The target is a polymerase beta nucleotidyltransferase domain-containing protein from candidate division TM6 bacterium GW2011_GWF2_30_66, possibly just one domain of it: MSLKPEYKEKILGILTVLFPTAKIYLFGSRAGDKHGEMSDIDIAIEDITEIEPRRMGEAKNMLGESLIPYKIDIVNFHKVSKEMQYFIKKDGILWKS

The starting binder is a nanobody: QVQLVETGGGLVQPGGSLKLSCAASGSLFRFSSFGWYRQAPGKQRELVATMTILGETTSEDSVKGRFTISRDNAKNTVYLQMNSLKPEDTAVYYCNAEDQLEPDVEYWGQGTQVTVSS

The predicted pose of the binder on its target:
């Protein structure tokens, strides 16, 4: 679960520019969901307005160029299944409200 | 590339046991719900057991108490433990994954044959 504060700050810096009104959650293995992998950073973005696919692509590109040494996966909270929404809220960590 | 691969089928006597494996690609495994289905010759494919991403499992009445679905996160593998096998369990068994990050997307394996003393 422990992630260097500089990585969290860099991720939030990028995501808050692109999604200034969104709630941002960390979920998956780094949020305490054990599935044998501690390497990936899984992020959910819950915005008040619909997120354009191009905006998501831009976020993925900027995160990929950030030099953070882990794979960062971002998802649109409203596009995942209701089961996954429940999982994110239950096991995830709210990084930004 | 193949997303789901079933193994572990074979010929077994009535009353015997068999353990099926369904290996998934890592990204598919983490956030999918899984199901095992079977199809006997000339029959429709039927659900056997399911597992949600929360780990909640179900088994259909015809196999309840005999078949158990489980997972090994280190191997990205879902299992079906089949005990007290009967001739009517003879079928091709399929693994199914429903991607919870993209809920309109599901995947099927190629199937593995289970034959009970034929």
């Amino acid at each position: 679960m422990s992630l260097k504060p500089e990585y969290k700050e860099k991720i939030l810096g990028i995501l808050t520019v692109l999604f200034p009104t969104a709630k941002i959650y960390l979920f998956g293995s780094r949020a305490g969901d054990k599935h044998g992998e501690m390497s990936d950073i899984d992020i959910a973005i819950e915005d008040i307005t619909e997120i354009e696919p191009r905006r998501m692509g831009e976020a993925k590109n900027m995160l990929g160029e950030s030099l953070i040494p882990y794979k960062i996966d971002i998802v649109n909270f409203h596009k995942v299944s209701k089961e996954m929404q429940y999982f994110i809220k239950k096991d995830g960590i709210l990084w930004k409200s | 590339q193949v997303q789901l691969v079933e193994t572990g089928g074979g010929l077994v006597q009535p009353g015997g046991s068999l353990k099926l494996s369904c290996a998934a690609s890592g990204s598919l495994f983490r956030f999918s719900s899984f199901g095992w289905y079977r199809q006997a010759p000339g029959k429709q494919r039927e659900l056997v057991a399911t597992m949600t991403i929360l780990g909640e499992t179900t088994s259909e009445d015809s196999v309840k108490g005999r078949f158990t679905i489980s997972r090994d996160n280190a191997k990205n593998t879902v299992y079906l433990q089949m005990n007290s096998l009967k001739p009517e369990d003879t079928a091709v068994y399929y693994c199914n994954a429903e991607d919870q990050l993209e809920p309109d997307v599901e995947y099927w394996g190629q199937g593995t044959q289970v034959t009970v003393s034929s």

The site on the target includes the acidic residues Asp40, Asp42 and Asp73, a patch formed by Phe27, Gly28 and Val75, and a partly helical stretch from Lys79 to Phe87. Numbering runs sequentially along each chain, with no antibody scheme. All structures and outcomes here are computed, not measured.

## Variant 1: positions 31 and 54

Q: What does Phe31→Met + Leu54→Trp do?

A: It comes out behind the starting design in the prediction. In the binder's CDR1, Phe31 lies against target Phe27, Gly28, Asp42 and Met84, while Leu54 in CDR2 meets target Tyr86 and Phe87. The variant cannot be placed reliably, and either the lost ring or the added bulk could be responsible.

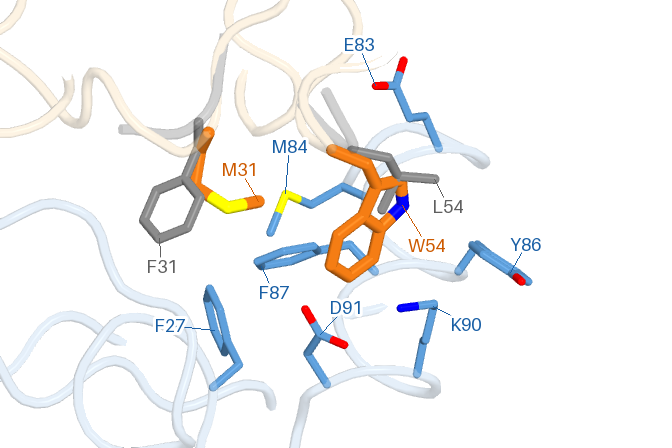
Phe31→Met + Leu54→Trp overlaid on the earlier pose near target Phe27, Met84, Tyr86 and Phe87, with old side chains gray, new ones orange and target residues blue. Dashes in these pictures mark polar contacts in a single prediction; the description keeps to bonds found in a majority of the models.

## Variant 2: position 30

Q: How does Arg30→Glu fare?

A: It is predicted to impair binding severely. The binder's Arg30 forms salt bridges with target Asp40, Asp42 and Asp73. Glutamate would bring negative charge to this acidic cluster, and repulsion may be why no dependable pose emerges.

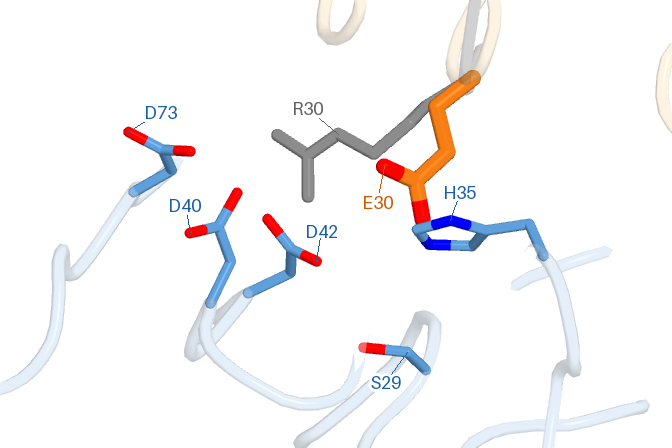
Arg30→Glu overlaid on the earlier pose beside target Asp40, Asp42 and Asp73.

## Variant 3: position 31

Q: What about adding a hydroxyl with Phe31→Tyr?

A: This is predicted to improve binding and becomes the best design so far. Tyrosine keeps the ring's contacts, reaches target Phe87 and hydrogen-bonds to target Asp42. It seems to suit a spot that is oily with a polar rim. Elsewhere, binder Gln100 gains contact with target Glu83, and binder Arg30 loses its salt bridge to Asp40.

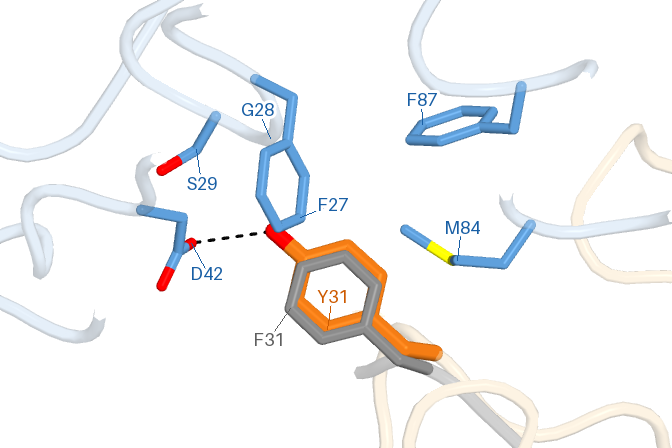
Phe31→Tyr among target Phe27, Gly28, Asp42, Met84 and Phe87.

## Variant 4: a small amide at 31

Q: What happens with Tyr31→Asn?

A: A much weaker binder is expected, and its placement is uncertain. Asparagine can hydrogen-bond, but is probably too short and polar to replace a ring nestled against target Phe27, Met84 and Phe87.

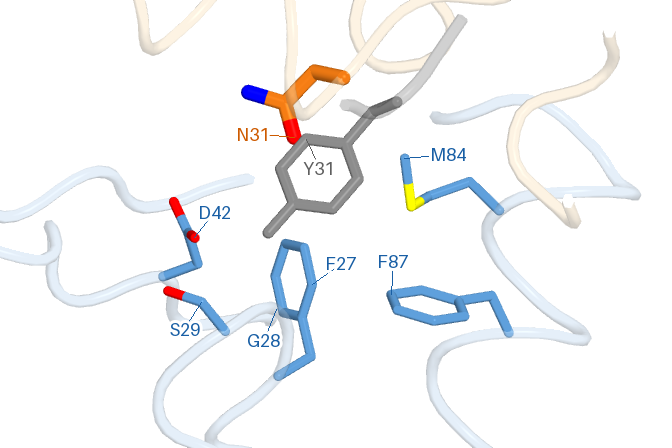
Tyr31→Asn near target Phe27, Asp42, Met84 and Phe87.

## Variant 5: position 103

Q: How does Pro103→Ala compare?

A: It comes out behind in the prediction. The CDR3 proline rests on target Val80 and Ser81, whereas alanine only grazes Lys79 and Ser81. Binder Leu101 picks up target Phe27, but this apparently cannot replace the proline's fit, or perhaps its stiffening of the loop.

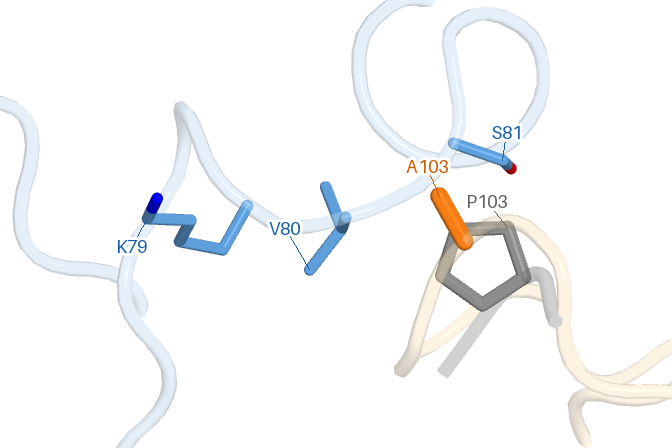
Pro103→Ala beside target Lys79, Val80 and Ser81.

## Variant 6: positions 54 and 101

Q: What comes of Leu54→Phe + Leu101→Phe?

A: Predicted binding is greatly impaired. Binder Leu54 sits against target Tyr86 and Phe87, and Leu101 against target Met84. With rings at both positions, no trustworthy pose is found. Crowding is plausible, though it cannot be pinned on either edit.

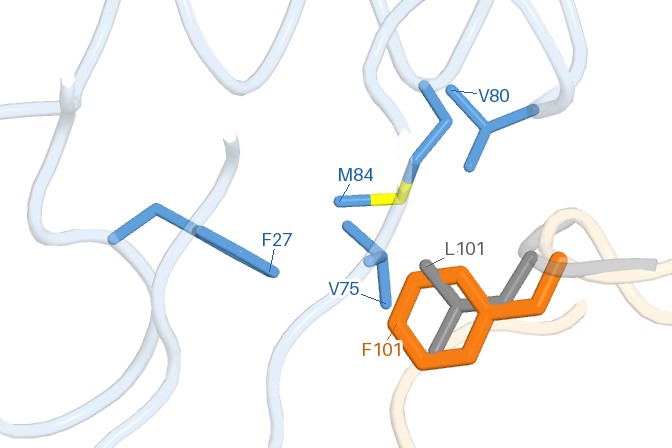
Leu101→Phe near target Phe27, Val75, Val80 and Met84.

## Variant 7: positions 28 and 34

Q: What is the effect of Leu28→Lys + Phe34→Val?

A: The pair comes out ahead in the prediction, and both edits are carried forward. Neither original residue has a lasting target contact, nor does Val34. The binder's new Lys28, however, forms salt bridges with target Asp40, Asp42 and Asp73. Charge pairing is an appealing explanation, but neither edit is tested alone.

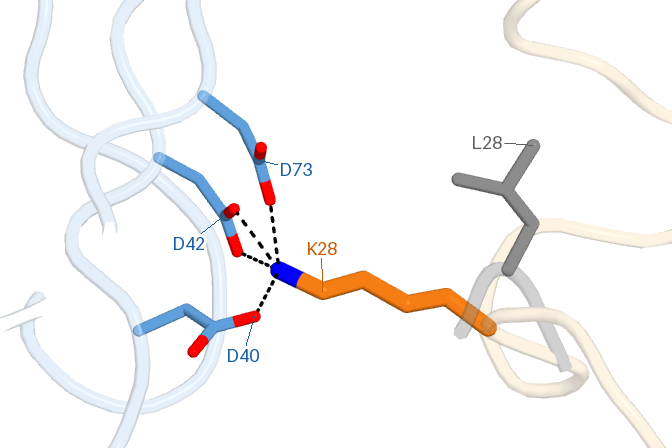
Leu28→Lys with target Asp40, Asp42 and Asp73.

## Variant 8: an aliphatic residue at 31

Q: Where does Tyr31→Leu land?

A: Far behind the best design so far in the prediction, with no reliable pose. Leucine is hydrophobic but lacks both the flat ring and the hydrogen bond to target Asp42. Oiliness alone appears insufficient here.

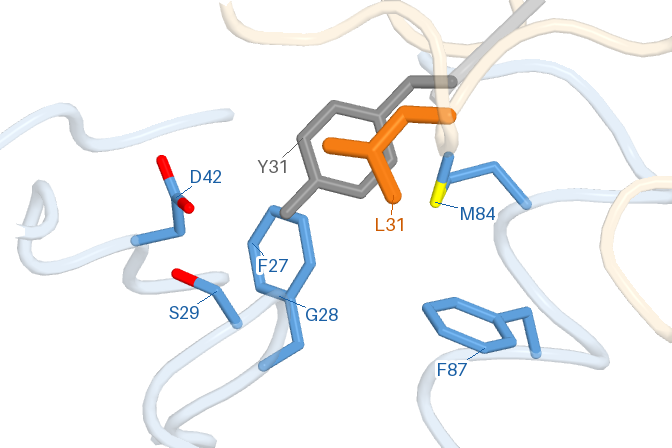
Tyr31→Leu near target Phe27, Asp42, Met84 and Phe87.

## Variant 9: positions 31 and 53

Q: How about Tyr31→Phe + Ile53→Gly?

A: Expect a much weaker binder, whose pose is unresolved. The edits remove the hydroxyl at 31 and the CDR2 side chain that lies against target Glu83, Met84 and Phe87. Since the starting design docks with Phe31, glycine probably contributes to the drop, though it is not isolated.

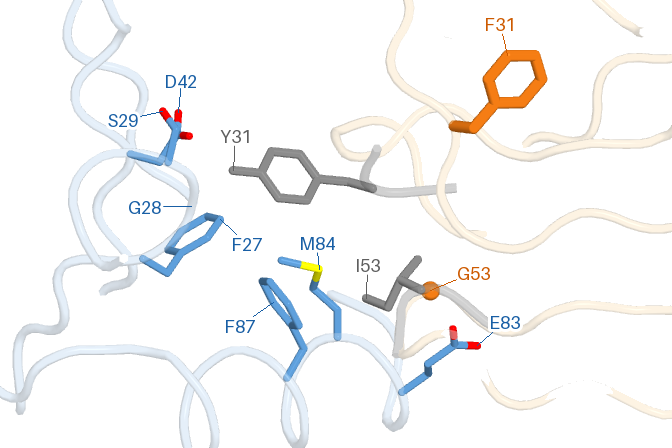
Tyr31→Phe + Ile53→Gly overlaid on the earlier pose near target Asp42, Glu83, Met84 and Phe87.

## Variant 10: positions 53 and 54

Q: What does Ile53→Val + Leu54→Ile change?

A: It is predicted to impair binding sharply. Binder Val53 keeps the backbone hydrogen bond and contact with target Glu83, but loses Met84 and Phe87. Ile54 retains target Phe87 and loses Tyr86. Even conservative swaps can matter, apparently because side-chain length and branching decide how much of this helix is covered.

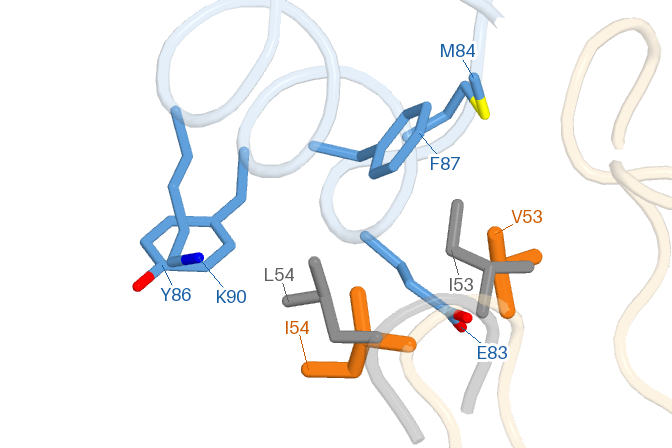
Ile53→Val + Leu54→Ile along target Glu83, Met84, Tyr86 and Phe87.

## Variant 11: positions 52 and 54

Q: How does Thr52→Asn + Leu54→Phe perform?

A: A weaker binder is expected. Binder Phe54 meets target Tyr86 and Phe87 as leucine does, but Asn52 only brushes target Glu83, where threonine sits snugly. Binder Gln100 also loses Glu83, while Leu101 gains target Val75. Looser contact around Glu83 or a poorer fit of the ring could explain it.

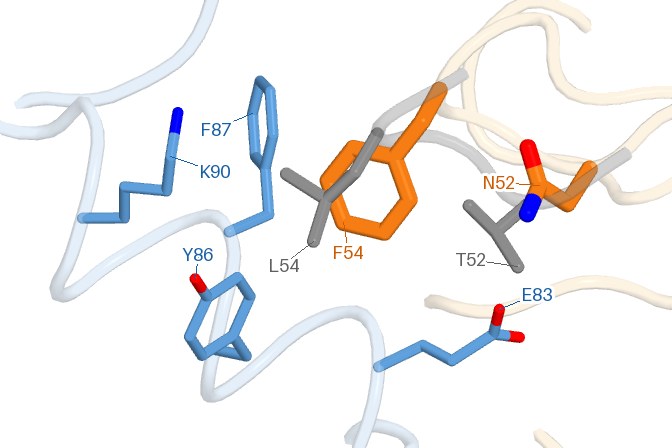
Thr52→Asn + Leu54→Phe near target Glu83, Tyr86 and Phe87.

## Variant 12: positions 100 and 103

Q: What happens when Gln100→Lys + Pro103→Asp adds charges to CDR3?

A: The prediction puts it far behind and gives no credible pose. Binder Gln100 hydrogen-bonds to target Ser81 through backbone and side chain, and touches Glu83 and Met84. The edits may disturb that network while also removing the proline from target Val80 and Ser81.

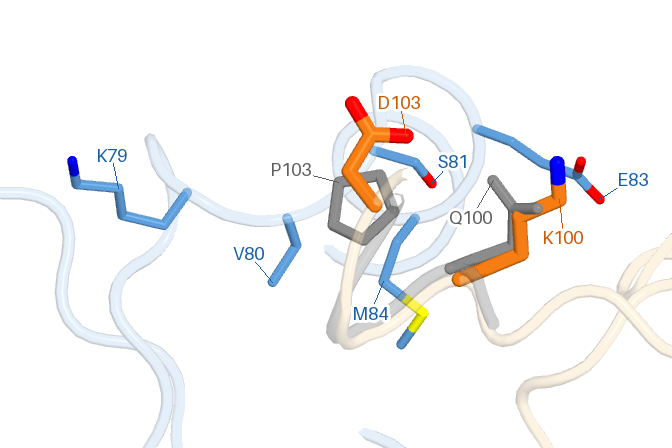
Gln100→Lys + Pro103→Asp near target Val80, Ser81, Glu83 and Met84.

## Variant 13: positions 53 and 101

Q: What about swapping isomers with Ile53→Leu + Leu101→Ile?

A: Predicted binding is about the same, so the edits are not kept. Binder Leu53 preserves isoleucine's contacts, suggesting that it has enough reach. Ile101 adds target Val75 and Val80 to Met84, and binder Leu54 gains target Lys90, yet these extra contacts bring no evident advantage.

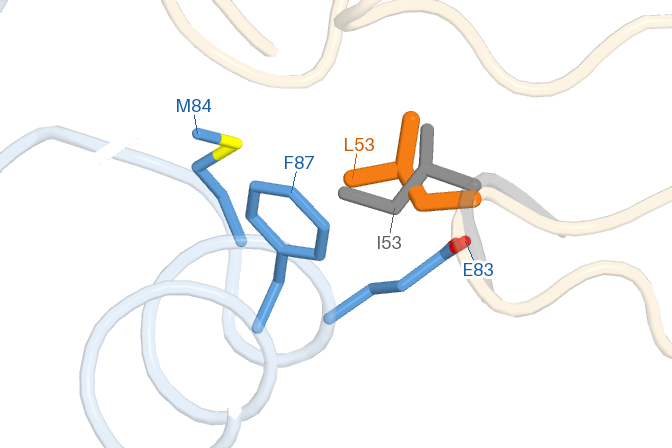
Ile53→Leu against target Glu83, Met84 and Phe87.

## Variant 14: positions 28 and 33

Q: How does Lys28→Asn + Ser33→Asn turn out?

A: It comes out level in the prediction and is not adopted. The binder's salt bridges from position 28 vanish, while Asn33 hydrogen-bonds to target Glu83, which serine only skims. Binder Leu54 gains Glu83 and Leu101 gains target Val75, but Ile53 loses its hydrogen bond to Glu83 and Gln100 its contact there. Gains may offset losses, or Lys28 may matter less than its contacts suggest.

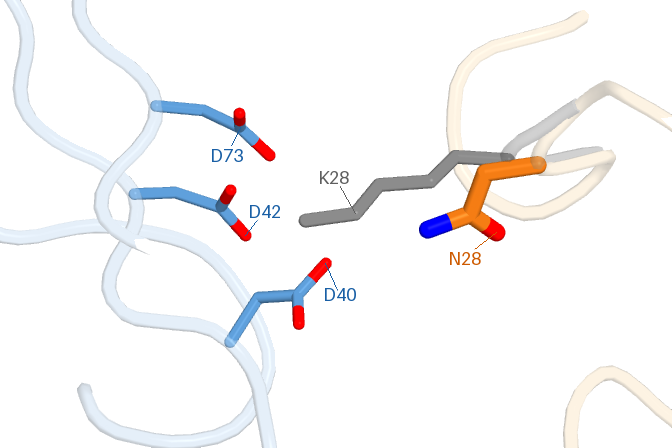
Lys28→Asn near target Asp40, Asp42 and Asp73.

## Variant 15: positions 28 and 103

Q: What results from Lys28→His + Pro103→Tyr?

A: It is expected to be a far weaker binder. Binder His28 trades the salt bridges for a hydrogen bond to target Asp73, and Tyr103 leaves target Val80 and Ser81 for Lys79. Losing lysine was tolerated in variant 14 and losing proline was costly in variant 5, which casts suspicion on position 103 without settling it.

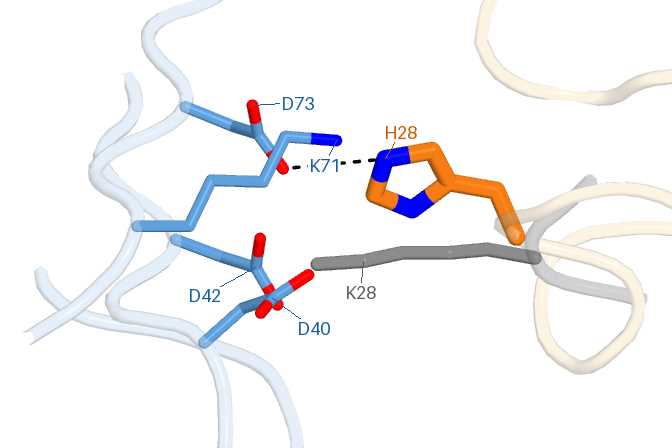
Lys28→His near target Asp40, Asp42, Lys71 and Asp73.

## Variant 16: positions 30 and 52

Q: How does Arg30→Ser + Thr52→Trp stack up?

A: Predicted binding suffers badly. In the best design so far, binder Arg30 lies against target Gly28 and Ser29, and serine loses that contact. Trp52 still meets target Glu83, but binder Gln100 no longer does. Either the loss of arginine's reach and charge or tryptophan's bulk might be the cause.

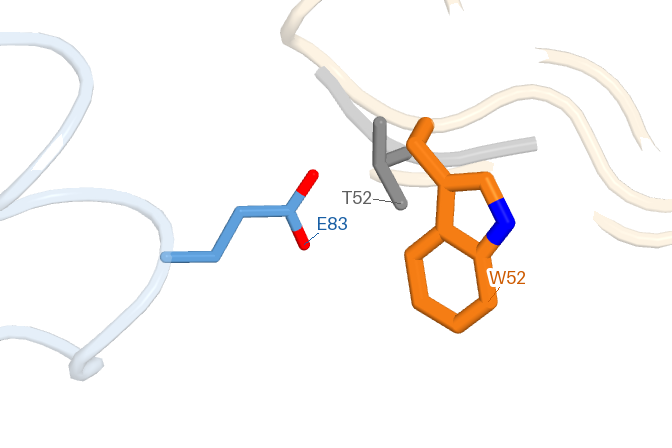
Thr52→Trp beside target Glu83.

## Variant 17: positions 32 and 52

Q: What does Ser32→Tyr + Thr52→Asn do?

A: It leaves predicted binding essentially unchanged and is not carried forward. Binder position 32 has no persistent target contact either way. Asn52 stays against target Glu83, and binder Ser33 gains a hydrogen bond to it. Asparagine thus seems tolerable at 52, hinting that Phe54 played a part in variant 11.

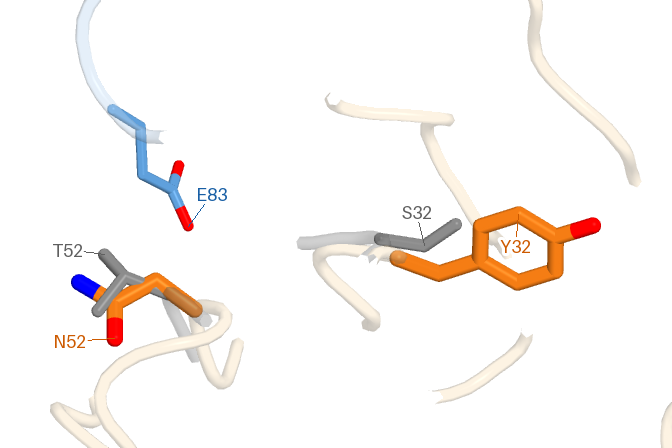
Ser32→Tyr + Thr52→Asn with target Glu83.

## Variant 18: positions 99 and 104

Q: What is the outcome of Asp99→Ser + Asp104→Gly?

A: It is predicted to improve binding, and both edits are kept. Neither CDR3 position holds a stable target contact before or after, so contacts do not explain the gain. Less negative charge near an acidic site might help, as might a change in loop shape.

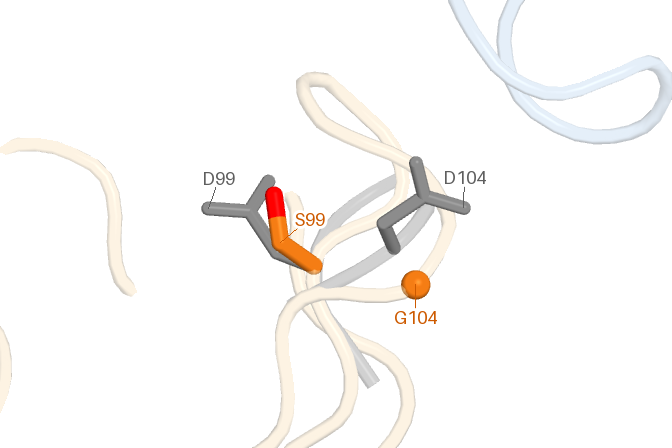
Asp99→Ser + Asp104→Gly, with no target residue close enough to be drawn.

## The resulting design

Variant 18 is the best overall, carrying Leu28→Lys + Phe31→Tyr + Phe34→Val + Asp99→Ser + Asp104→Gly. It comes out far ahead of the start in the prediction, with moderate confidence in the modelled interface.

Its sequence is: QVQLVETGGGLVQPGGSLKLSCAASGSKFRYSSVGWYRQAPGKQRELVATMTILGETTSEDSVKGRFTISRDNAKNTVYLQMNSLKPEDTAVYYCNAESQLEPGVEYWGQGTQVTVSS

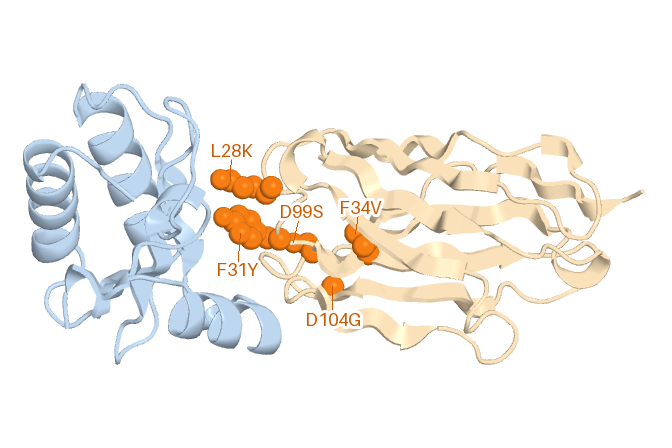
The final complex, with the target pale blue, the binder pale orange and side chains that differ from the start as orange spheres.

## What this target wants

In the binder's CDR1, the predictions favor tyrosine at 31, whose ring meets target Phe27, Met84 and Phe87 and which hydrogen-bonds to Asp42. They also lean toward positive charge near the target's aspartates: Arg30 is worth keeping, and Lys28 pairs with the cluster, although one variant holds level without it.

In CDR2, they favor isoleucine or leucine at 53 and leucine at 54, covering the target helix from Glu83 to Phe87, with a modest polar residue at 52. In CDR3, the favored arrangement is Gln100 hydrogen-bonded to target Ser81, leucine or isoleucine at 101 against Met84, and Pro103 on Val80 and Ser81. Replacing Asp99 and Asp104 together with small neutral residues is also favored.

The clearest things to avoid, according to the predictions, are glutamate at 30, a non-aromatic residue at 31 and replacing Pro103. Shorter side chains at 53 and bulky rings at 52, 54 or 101 also look unfavorable, though that evidence comes only from paired edits.